# Nanobody recognition of a Lokiarchaeota four helix bundle protein

The target was a four helix bundle protein from Candidatus Lokiarchaeota archaeon.

Target sequence: MAWGGSLNKNGTKYYRIIRSVEKTIRCLEDLKPIFEEEEQKTLEKTIQIIVDYIDSLTESAARKEDKE

Starting nanobody, numbered sequentially along the chain: QVQLVESGGGSVQAGGSLRLSCAASGSISSFGQVGWFRQAPGKEREGVAALIVKSGSTYYANSVKGRFTVSLDNAKNTVYLQMNSLKPEDTALYYCAAAKLKNIDPLDPELYAYWGQGTQVTVSA

Predicted structure:
Amino acid sequence: MAWGGSLNKNGTKYYRIIRSVEKTIRCLEDLKPIFEEEEQKTLEKTIQIIVDYIDSLTESAARKEDKE
Amino acid sequence: QVQLVESGGGSVQAGGSLRLSCAASGSISSFGQVGWFRQAPGKEREGVAALIVKSGSTYYANSVKGRFTVSLDNAKNTVYLQMNSLKPEDTALYYCAAAKLKNIDPLDPELYAYWGQGTQVTVSA
């Protein structure tokens, strides 16, 4: 693992969080057809906000590791 | 609901080539990363090659670097794995996978939630 399990001591927590969020998004997408079309669109937008934020945190973690 | 379907597997002799395809039923541009994984009998699933959708950056397991190439055709909603100079140890069931999140270890199968059914690749000596 390129920057792996001791990602400045918090790498294991980071991986657990990413794995959990990814699975949660998949579950929400599996449930999407239960909702009306407008709620489905709202869920899609919400998922995108979550993805954008988490991806931003991932970029910050990667840059911090590069400086060390 | 996105479905991933692999194709292009088969039997070849060592030194041969195969090209695997992974067709997505939904937009691949909605994912952060896509990858190819493989599992040989009695072994754990391992990452082979991955691609970050937005940047086009690629990652490879050391055992396949220089021999395999992952690519993405957004217009066809298809991910490819070009496999050259195949060896018997490349024999495995190959899976296409995708994740909504981009992550720092694109070859870790635990970080992918969308999986295909797999296509068999067999390389004889």
């Amino acid at each position: 693992m390129a920057w792996g399990g001791s990602l400045n001591k918090n790498g294991t927590k980071y991986y657990r969080i990413i794995r959990s969020v990814e699975k949660t998004i998949r579950c929400l997408e599996d449930l999407k057809p239960i909702f009306e079309e407008e709620e489905q669109k709202t869920l899609e937008k919400t998922i995108q906000i979550i993805v954008d934020y988490i991806d931003s945190l991932t970029e910050s973690a990667a840059r911090k590791e590069d400086k060390e | 609901q996105v479905q991933l379907v692999e194709s292009g597997g088969g039997s070849v002799q060592a030194g041969g080539s195969l090209r695997l395809s992974c067709a997505a039923s939904g937009s691949i541009s909605s994912f952060g990363q896509v990858g190819w994984f493989r599992q040989a009998p009695g072994k754990e699933r391992e990452g082979v090659a991955a691609l970050i959708v937005k940047s086009g950056s690629t990652y490879y397991a050391n055992s396949v670097k220089g021999r395999f190439t992952v690519s993405l055709d957004n217009a066809k909603n298809t991910v490819y794995l070009q496999m050259n100079s195949l060896k018997p140890e490349d024999t495995a069931l190959y899976y296409c996978a995708a994740a909504k999140l981009k992550n720092i270890d694109p070859l870790d199968p635990e970080l992918y939630a969308y999986w295909g059914q797999g296509t068999q690749v067999t390389v004889s000596a």

All structures and binding effects described here were computed, and only experiments could confirm them.

## Y114E

Y114E was expected to weaken the complex with the target. In the starting design, which served as the first baseline, Y114 of the binder's CDR3 loop lay against target R26 and hydrogen-bonded to target E29. The mutant could not be placed reliably on the target. Glutamate plausibly gave up the ring's packing while bringing a negative charge close to E29.

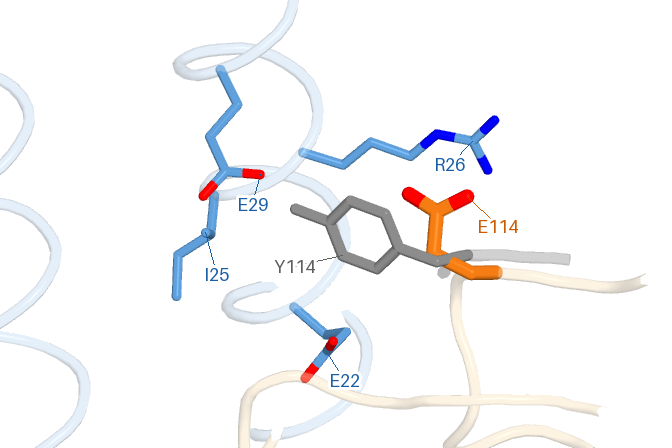
Y114E is shown beside target E22, I25, R26 and E29, with the old side chain gray, the new one orange and target residues blue. These views use one predicted model apiece and draw its polar contacts as dashes; some don't hold up in repeat predictions, and the text doesn't count them.

## L101V/Y114V

Put simply, L101V/Y114V was predicted to make the binder stick far less tightly. Binder L101, also in CDR3, had nestled among target I18, V21, E22, V51 and I54, a largely hydrophobic patch. No dependable bound structure emerged. Valine may have been too short both to fill that patch and to replace Y114, but the two effects could not be separated.

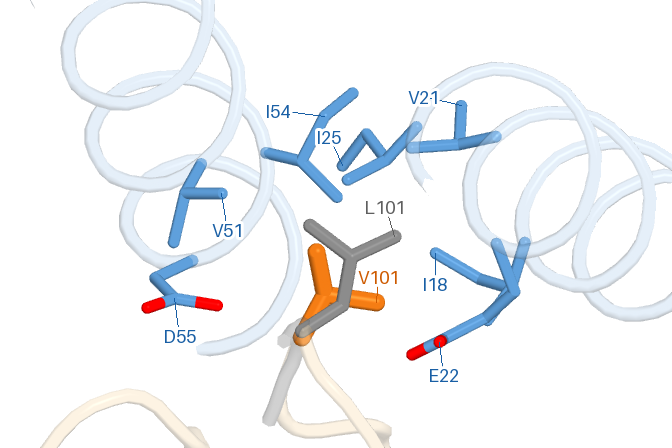
L101V is shown among target I18, V21, E22, V51 and I54.

## K100E

With K100E, predicted binding moved steeply downward. The CDR3 lysine had rested on target I25 and formed a salt bridge with target E29, while its backbone hydrogen-bonded to target E22. The mutant's placement was uncertain, but reversing the charge probably turned attraction to E29 into repulsion.

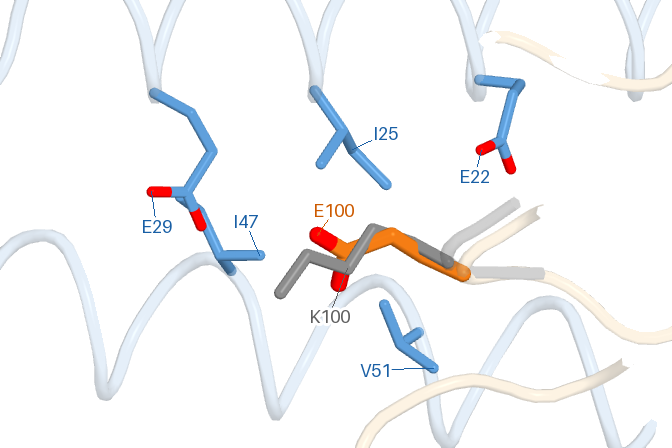
K100E is shown near target E22, I25 and E29.

## K100R/D108I

Following K100R/D108I, the complex showed essentially unchanged predicted binding, and the baseline stood. Arginine preserved the lysine's contacts, adding a salt bridge to target E44 and a hydrogen bond to target Q48. In CDR3, I108 settled against target Y15, where D108 had made no lasting contact, but binder I104 lost its packing against target W3. The new contacts brought no net gain.

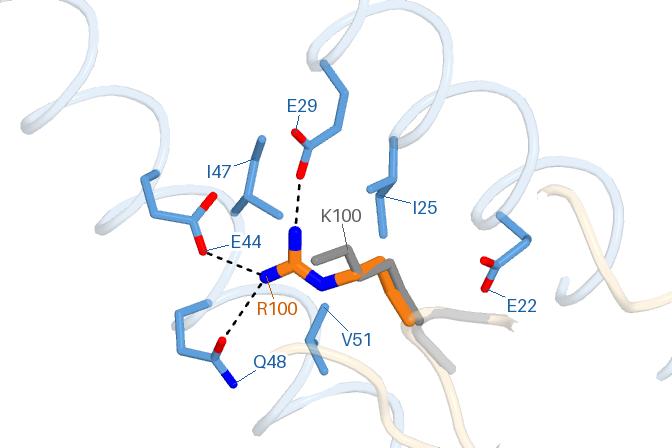
K100R is shown with target E22, I25, E29, E44 and Q48.

## L101Y/I104D

L101Y/I104D was expected to weaken the complex greatly. Binder I104, in CDR3, had leaned on target W3 and Y15, its backbone hydrogen-bonded to W3. The mutant gave no trustworthy binding geometry. Tyrosine may have fitted poorly in the patch that held L101, and a charged aspartate may have been ill suited to aromatic neighbours.

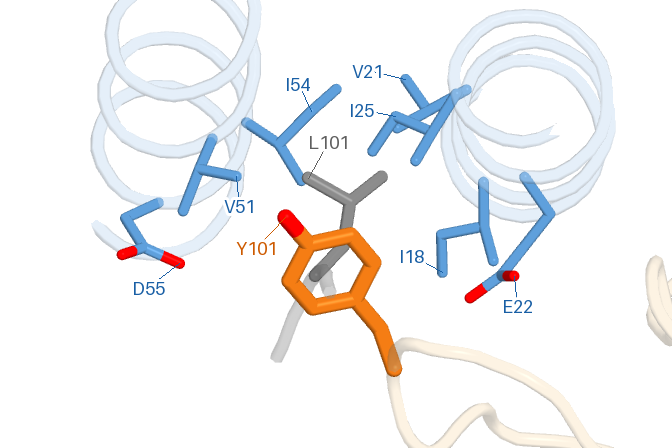
L101Y is shown among target I18, V21, E22, V51 and I54.

## I104P/D105Y

In simple terms, I104P/D105Y made the modelled binder stick more tightly, and this mutant became the baseline. Proline exchanged the isoleucine's contacts with target W3 and Y15 for packing against target Y14. Binder D105 had only grazed target Y15, whereas Y105 lay against both that ring and target G4. The added aromatic surface was a plausible source of the gain, although neither substitution was tested alone.

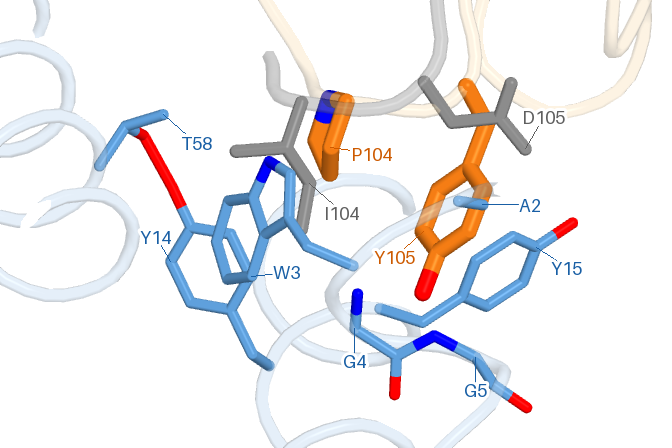
I104P/D105Y is shown with target W3, G4, Y14 and Y15.

## K54G/P104L

For K54G/P104L, the direction of predicted binding was upward, and both substitutions were carried forward. Binder L104 kept the proline's packing against target Y14, added a backbone hydrogen bond to it, and reached target T58, A61 and A62. Leucine offers a longer nonpolar side chain and a backbone NH that proline lacks, which may have helped.

Nearby, binder Y105 gained contact with target Y14, while binder K102 lost its salt bridge to target E59. Position 54, in CDR2, made no persistent contact before or after, so its share was unknown.

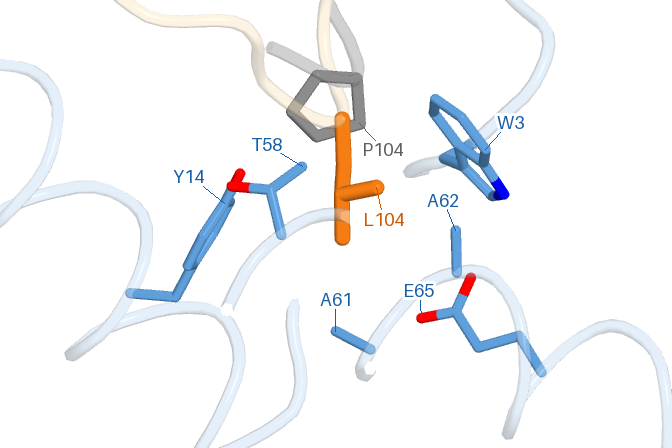
P104L is shown with target Y14, T58, A61 and A62.

## Q33R

Following Q33R, the complex showed improved predicted binding, and the mutant became the baseline. This CDR1 position had made no stable contact, and arginine merely brushed target I18. Elsewhere, binder Y59 gained a hydrogen bond to target D66, binder A99 met target E22, and binder N103 bonded to the backbone of target D55, while some other contacts lapsed. The arginine's own contact did not explain the gain, which may have been indirect.

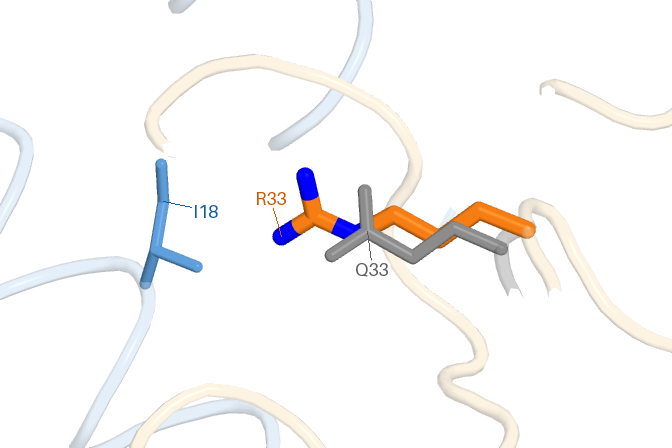
Q33R is shown near target I18.

## Y105E

Y105E was expected to weaken the complex severely. In the baseline, binder Y105 lay against target Y15 and hydrogen-bonded to the backbone of target G11. Glutamate held neither contact, the binder shifted, and its L101 lost touch with target I18 and V21. This single substitution suggested that the tyrosine helped to seat the wider loop.

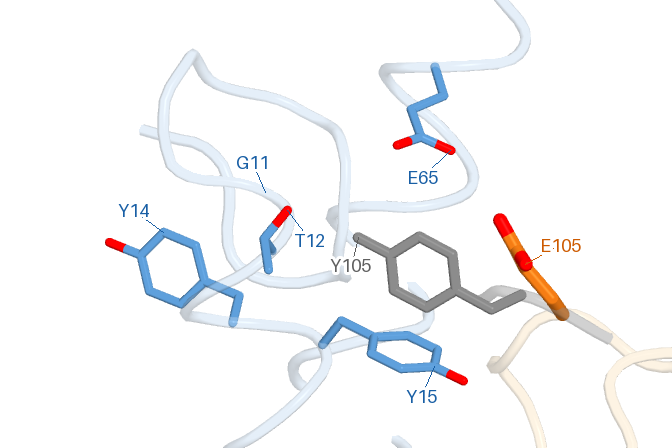
Y105E is shown with target G11, Y14 and Y15.

## Y105R/L111N

Put simply, Y105R/L111N left the binder with a far looser predicted grip. Arginine abandoned the tyrosine's contacts and only skimmed target D66. In CDR3, L111 had covered target Y15, I18 and R19, whereas asparagine offered just a hydrogen bond to R19. Both substitutions removed packing around target Y15, so either or both could have caused the decline.

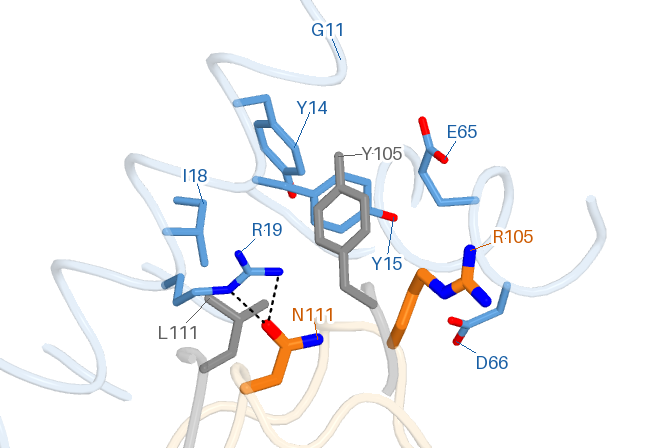
Y105R/L111N is shown with target G11, Y15, I18, R19 and D66.

## A99G/L101Y

With A99G/L101Y, computed binding moved downward. Glycine retained little of the alanine's contact with target E22. Binder Y101 hydrogen-bonded to the backbone of target I18 and reached target D55, but lost the leucine's contact with target V21 and its backbone bond to E22. The binder also shifted, perhaps to accommodate the larger ring, although a more flexible glycine in CDR3 could have contributed.

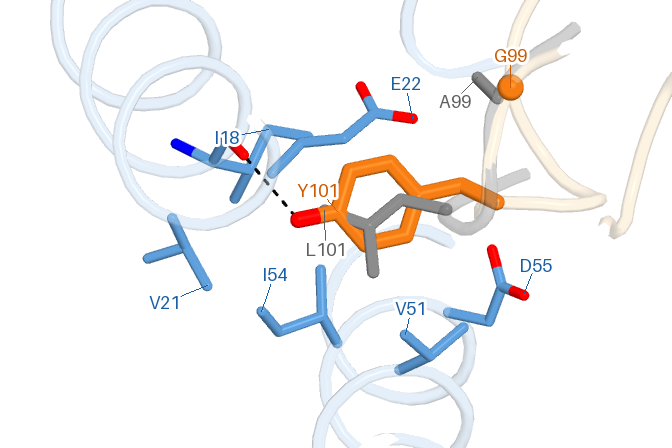
A99G/L101Y is shown among target I18, V21, E22, V51, I54 and D55.

## N103G

Following N103G, the modelled complex showed impaired binding. The CDR3 asparagine had hydrogen-bonded to target T58, E59 and the backbone of D55, and had fitted against T58 and A62. Glycine made only glancing contacts with target I18, D55 and T58. Removing that polar network probably explained the loss, possibly together with greater loop flexibility.

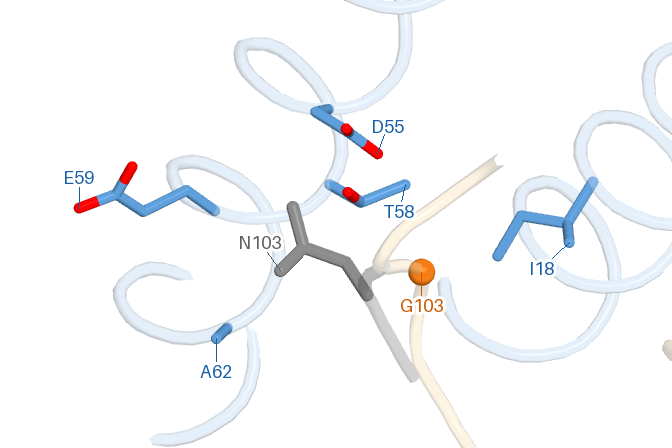
N103G is shown with target I18, D55, T58, E59 and A62.

## K100G/A113N

K100G/A113N was expected to weaken the complex sharply. Binder G100 kept the backbone bond to target E22 but had no side chain to reach target I25 or E29. In CDR3, N113 preserved the alanine's contacts with target R26 and replaced its packing against E22 with a hydrogen bond to that residue's backbone. The missing lysine seemed the likelier cause, though the pairing left this unproven.

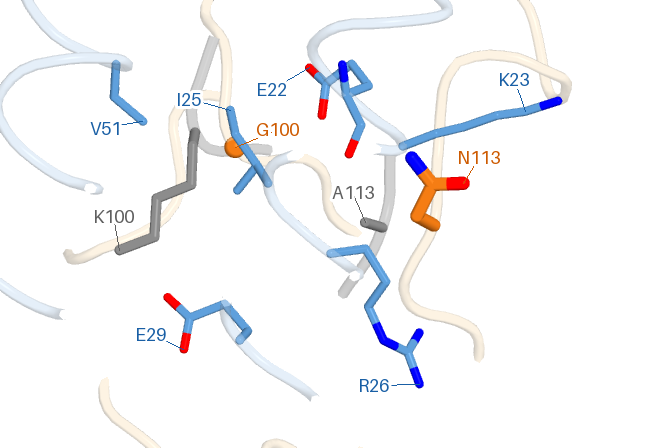
K100G/A113N is shown with target E22, I25, R26 and E29.

## Y105W/D108Q

In short, Y105W/D108Q was predicted to leave the binder sticking much as before, and it was not adopted. Tryptophan lost the tyrosine's hydrogen bond but spread across target G11, Y14, Y15 and I18. Binder D108 had by now acquired packing and a hydrogen bond with target Y15, which Q108 scarcely reached. Another aromatic residue thus seemed acceptable at position 105, although opposing effects might have cancelled.

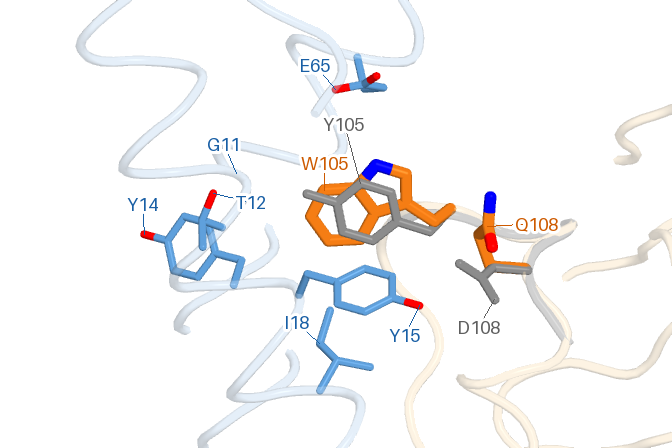
Y105W/D108Q is shown with target G11, Y14, Y15 and I18.

## A99K/Y114G

For A99K/Y114G, the predicted direction of binding was downward. Binder K99 lay against target E22 as alanine had, but G114 gave up the tyrosine's hold on target R26 and E29. Neighbouring binder A113 also lost its packing against E22 and its backbone bond to R26. Losing the ring probably loosened this end of CDR3, consistent with the earlier replacements of Y114, though a cost from lysine could not be excluded.

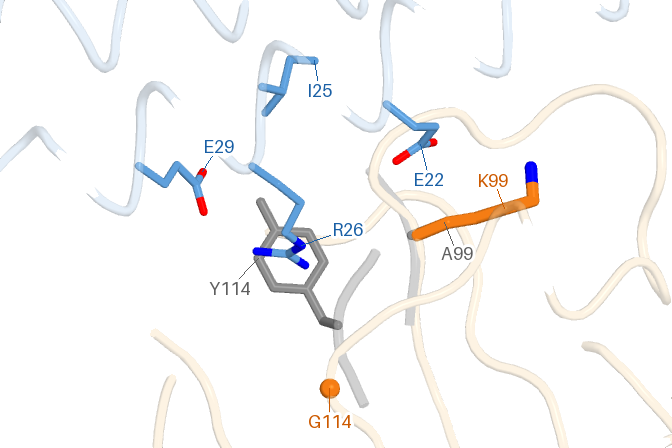
A99K/Y114G is shown with target E22, I25, R26 and E29.

## L104V

Following L104V, the complex showed greatly impaired predicted binding. Binder L104 had spanned target Y14 and I18 on one side and T58, A61, A62 and E65 on the other. Valine retained only I18. Since both side chains are hydrophobic, the result pointed to reach and shape: valine is shorter and branches closer to the backbone.

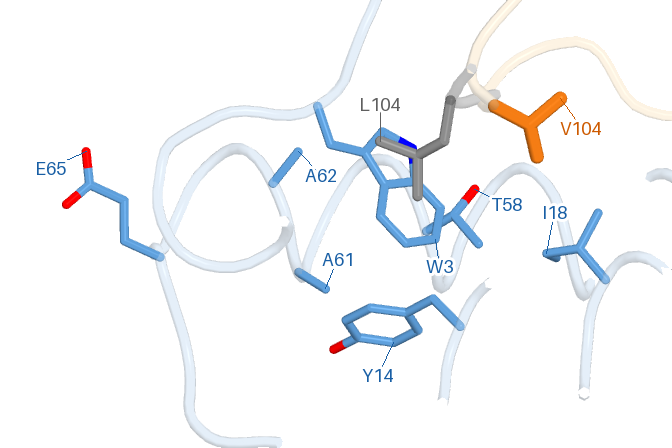
L104V is shown among target Y14, I18, T58, A61, A62 and E65.

## Y105V

Y105V was expected to make the complex much weaker. Valine kept neither the hydrogen bond to target G11 nor the packing against target Y15, and binder N103 lost contact with target E59 and A62. A small hydrophobic residue apparently could not stand in for an aromatic ring here.

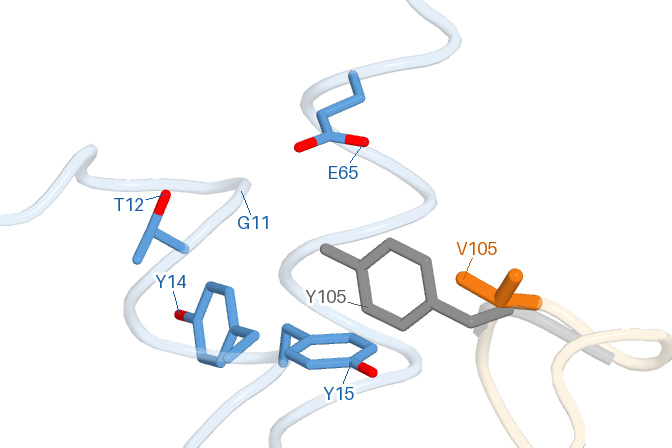
Y105V is shown with target G11, Y14 and Y15.

## L111V

Put simply, L111V left the modelled binder sticking about as tightly as before, and the baseline was retained. Valine still met target Y15 and I18 but no longer reached target R19, against which binder E110 gained packing. Shortening this leucine may have been tolerated because the nonpolar contacts survived and a neighbour took up the rest.

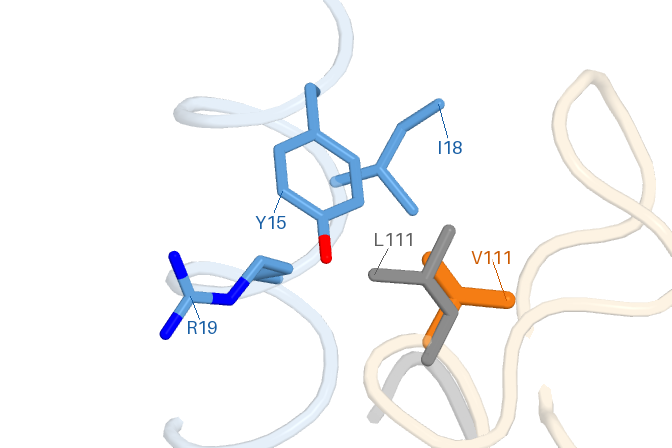
L111V is shown with target Y15, I18 and R19.

## The final design and the target's preferences

The best design carried Q33R/K54G/I104L/D105Y and was predicted to bind far better than the starting nanobody, with a confidently modelled interface.

Final sequence: QVQLVESGGGSVQAGGSLRLSCAASGSISSFGRVGWFRQAPGKEREGVAALIVGSGSTYYANSVKGRFTVSLDNAKNTVYLQMNSLKPEDTALYYCAAAKLKNLYPLDPELYAYWGQGTQVTVSA

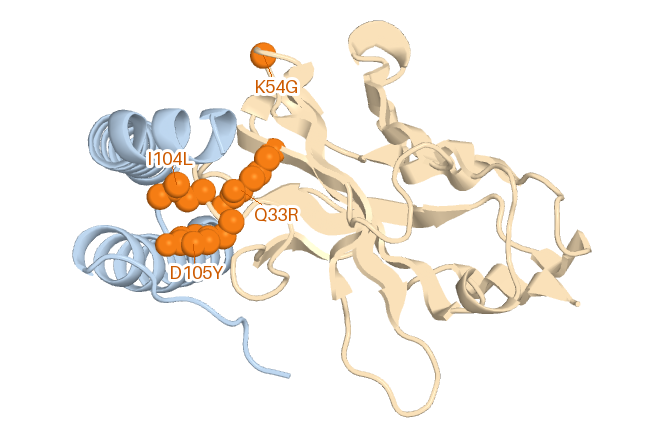
The whole final complex is shown with the target pale blue, the binder pale orange and the side chains that differ from the start as orange spheres.

The predictions favored an interface carried by CDR3, with nonpolar side chains matched in shape to the target's helices. Leucine suited binder position 101, among target I18, V21, V51 and I54, and position 104, between target Y14 and A62. Position 105 called for an aromatic ring against target Y15, either tyrosine or possibly tryptophan. Position 111 accepted leucine or valine.

Around this core, the predictions favored lysine or arginine at binder position 100 facing target E29, asparagine at 103 bonding to target D55, T58 and E59, and tyrosine at 114 against target R26 and E29. Arginine at binder position 33 helped despite little direct contact, whereas the value of G54 remained unresolved.

The clearest changes to avoid were glutamate at binder positions 100, 105 or 114, valine at 104 or 105, and glycine at 103. Valine or tyrosine at 101 and glycine at 100 or 114 also fared poorly, although only paired substitutions tested them. Extra contacts alone did not ensure stronger predicted binding.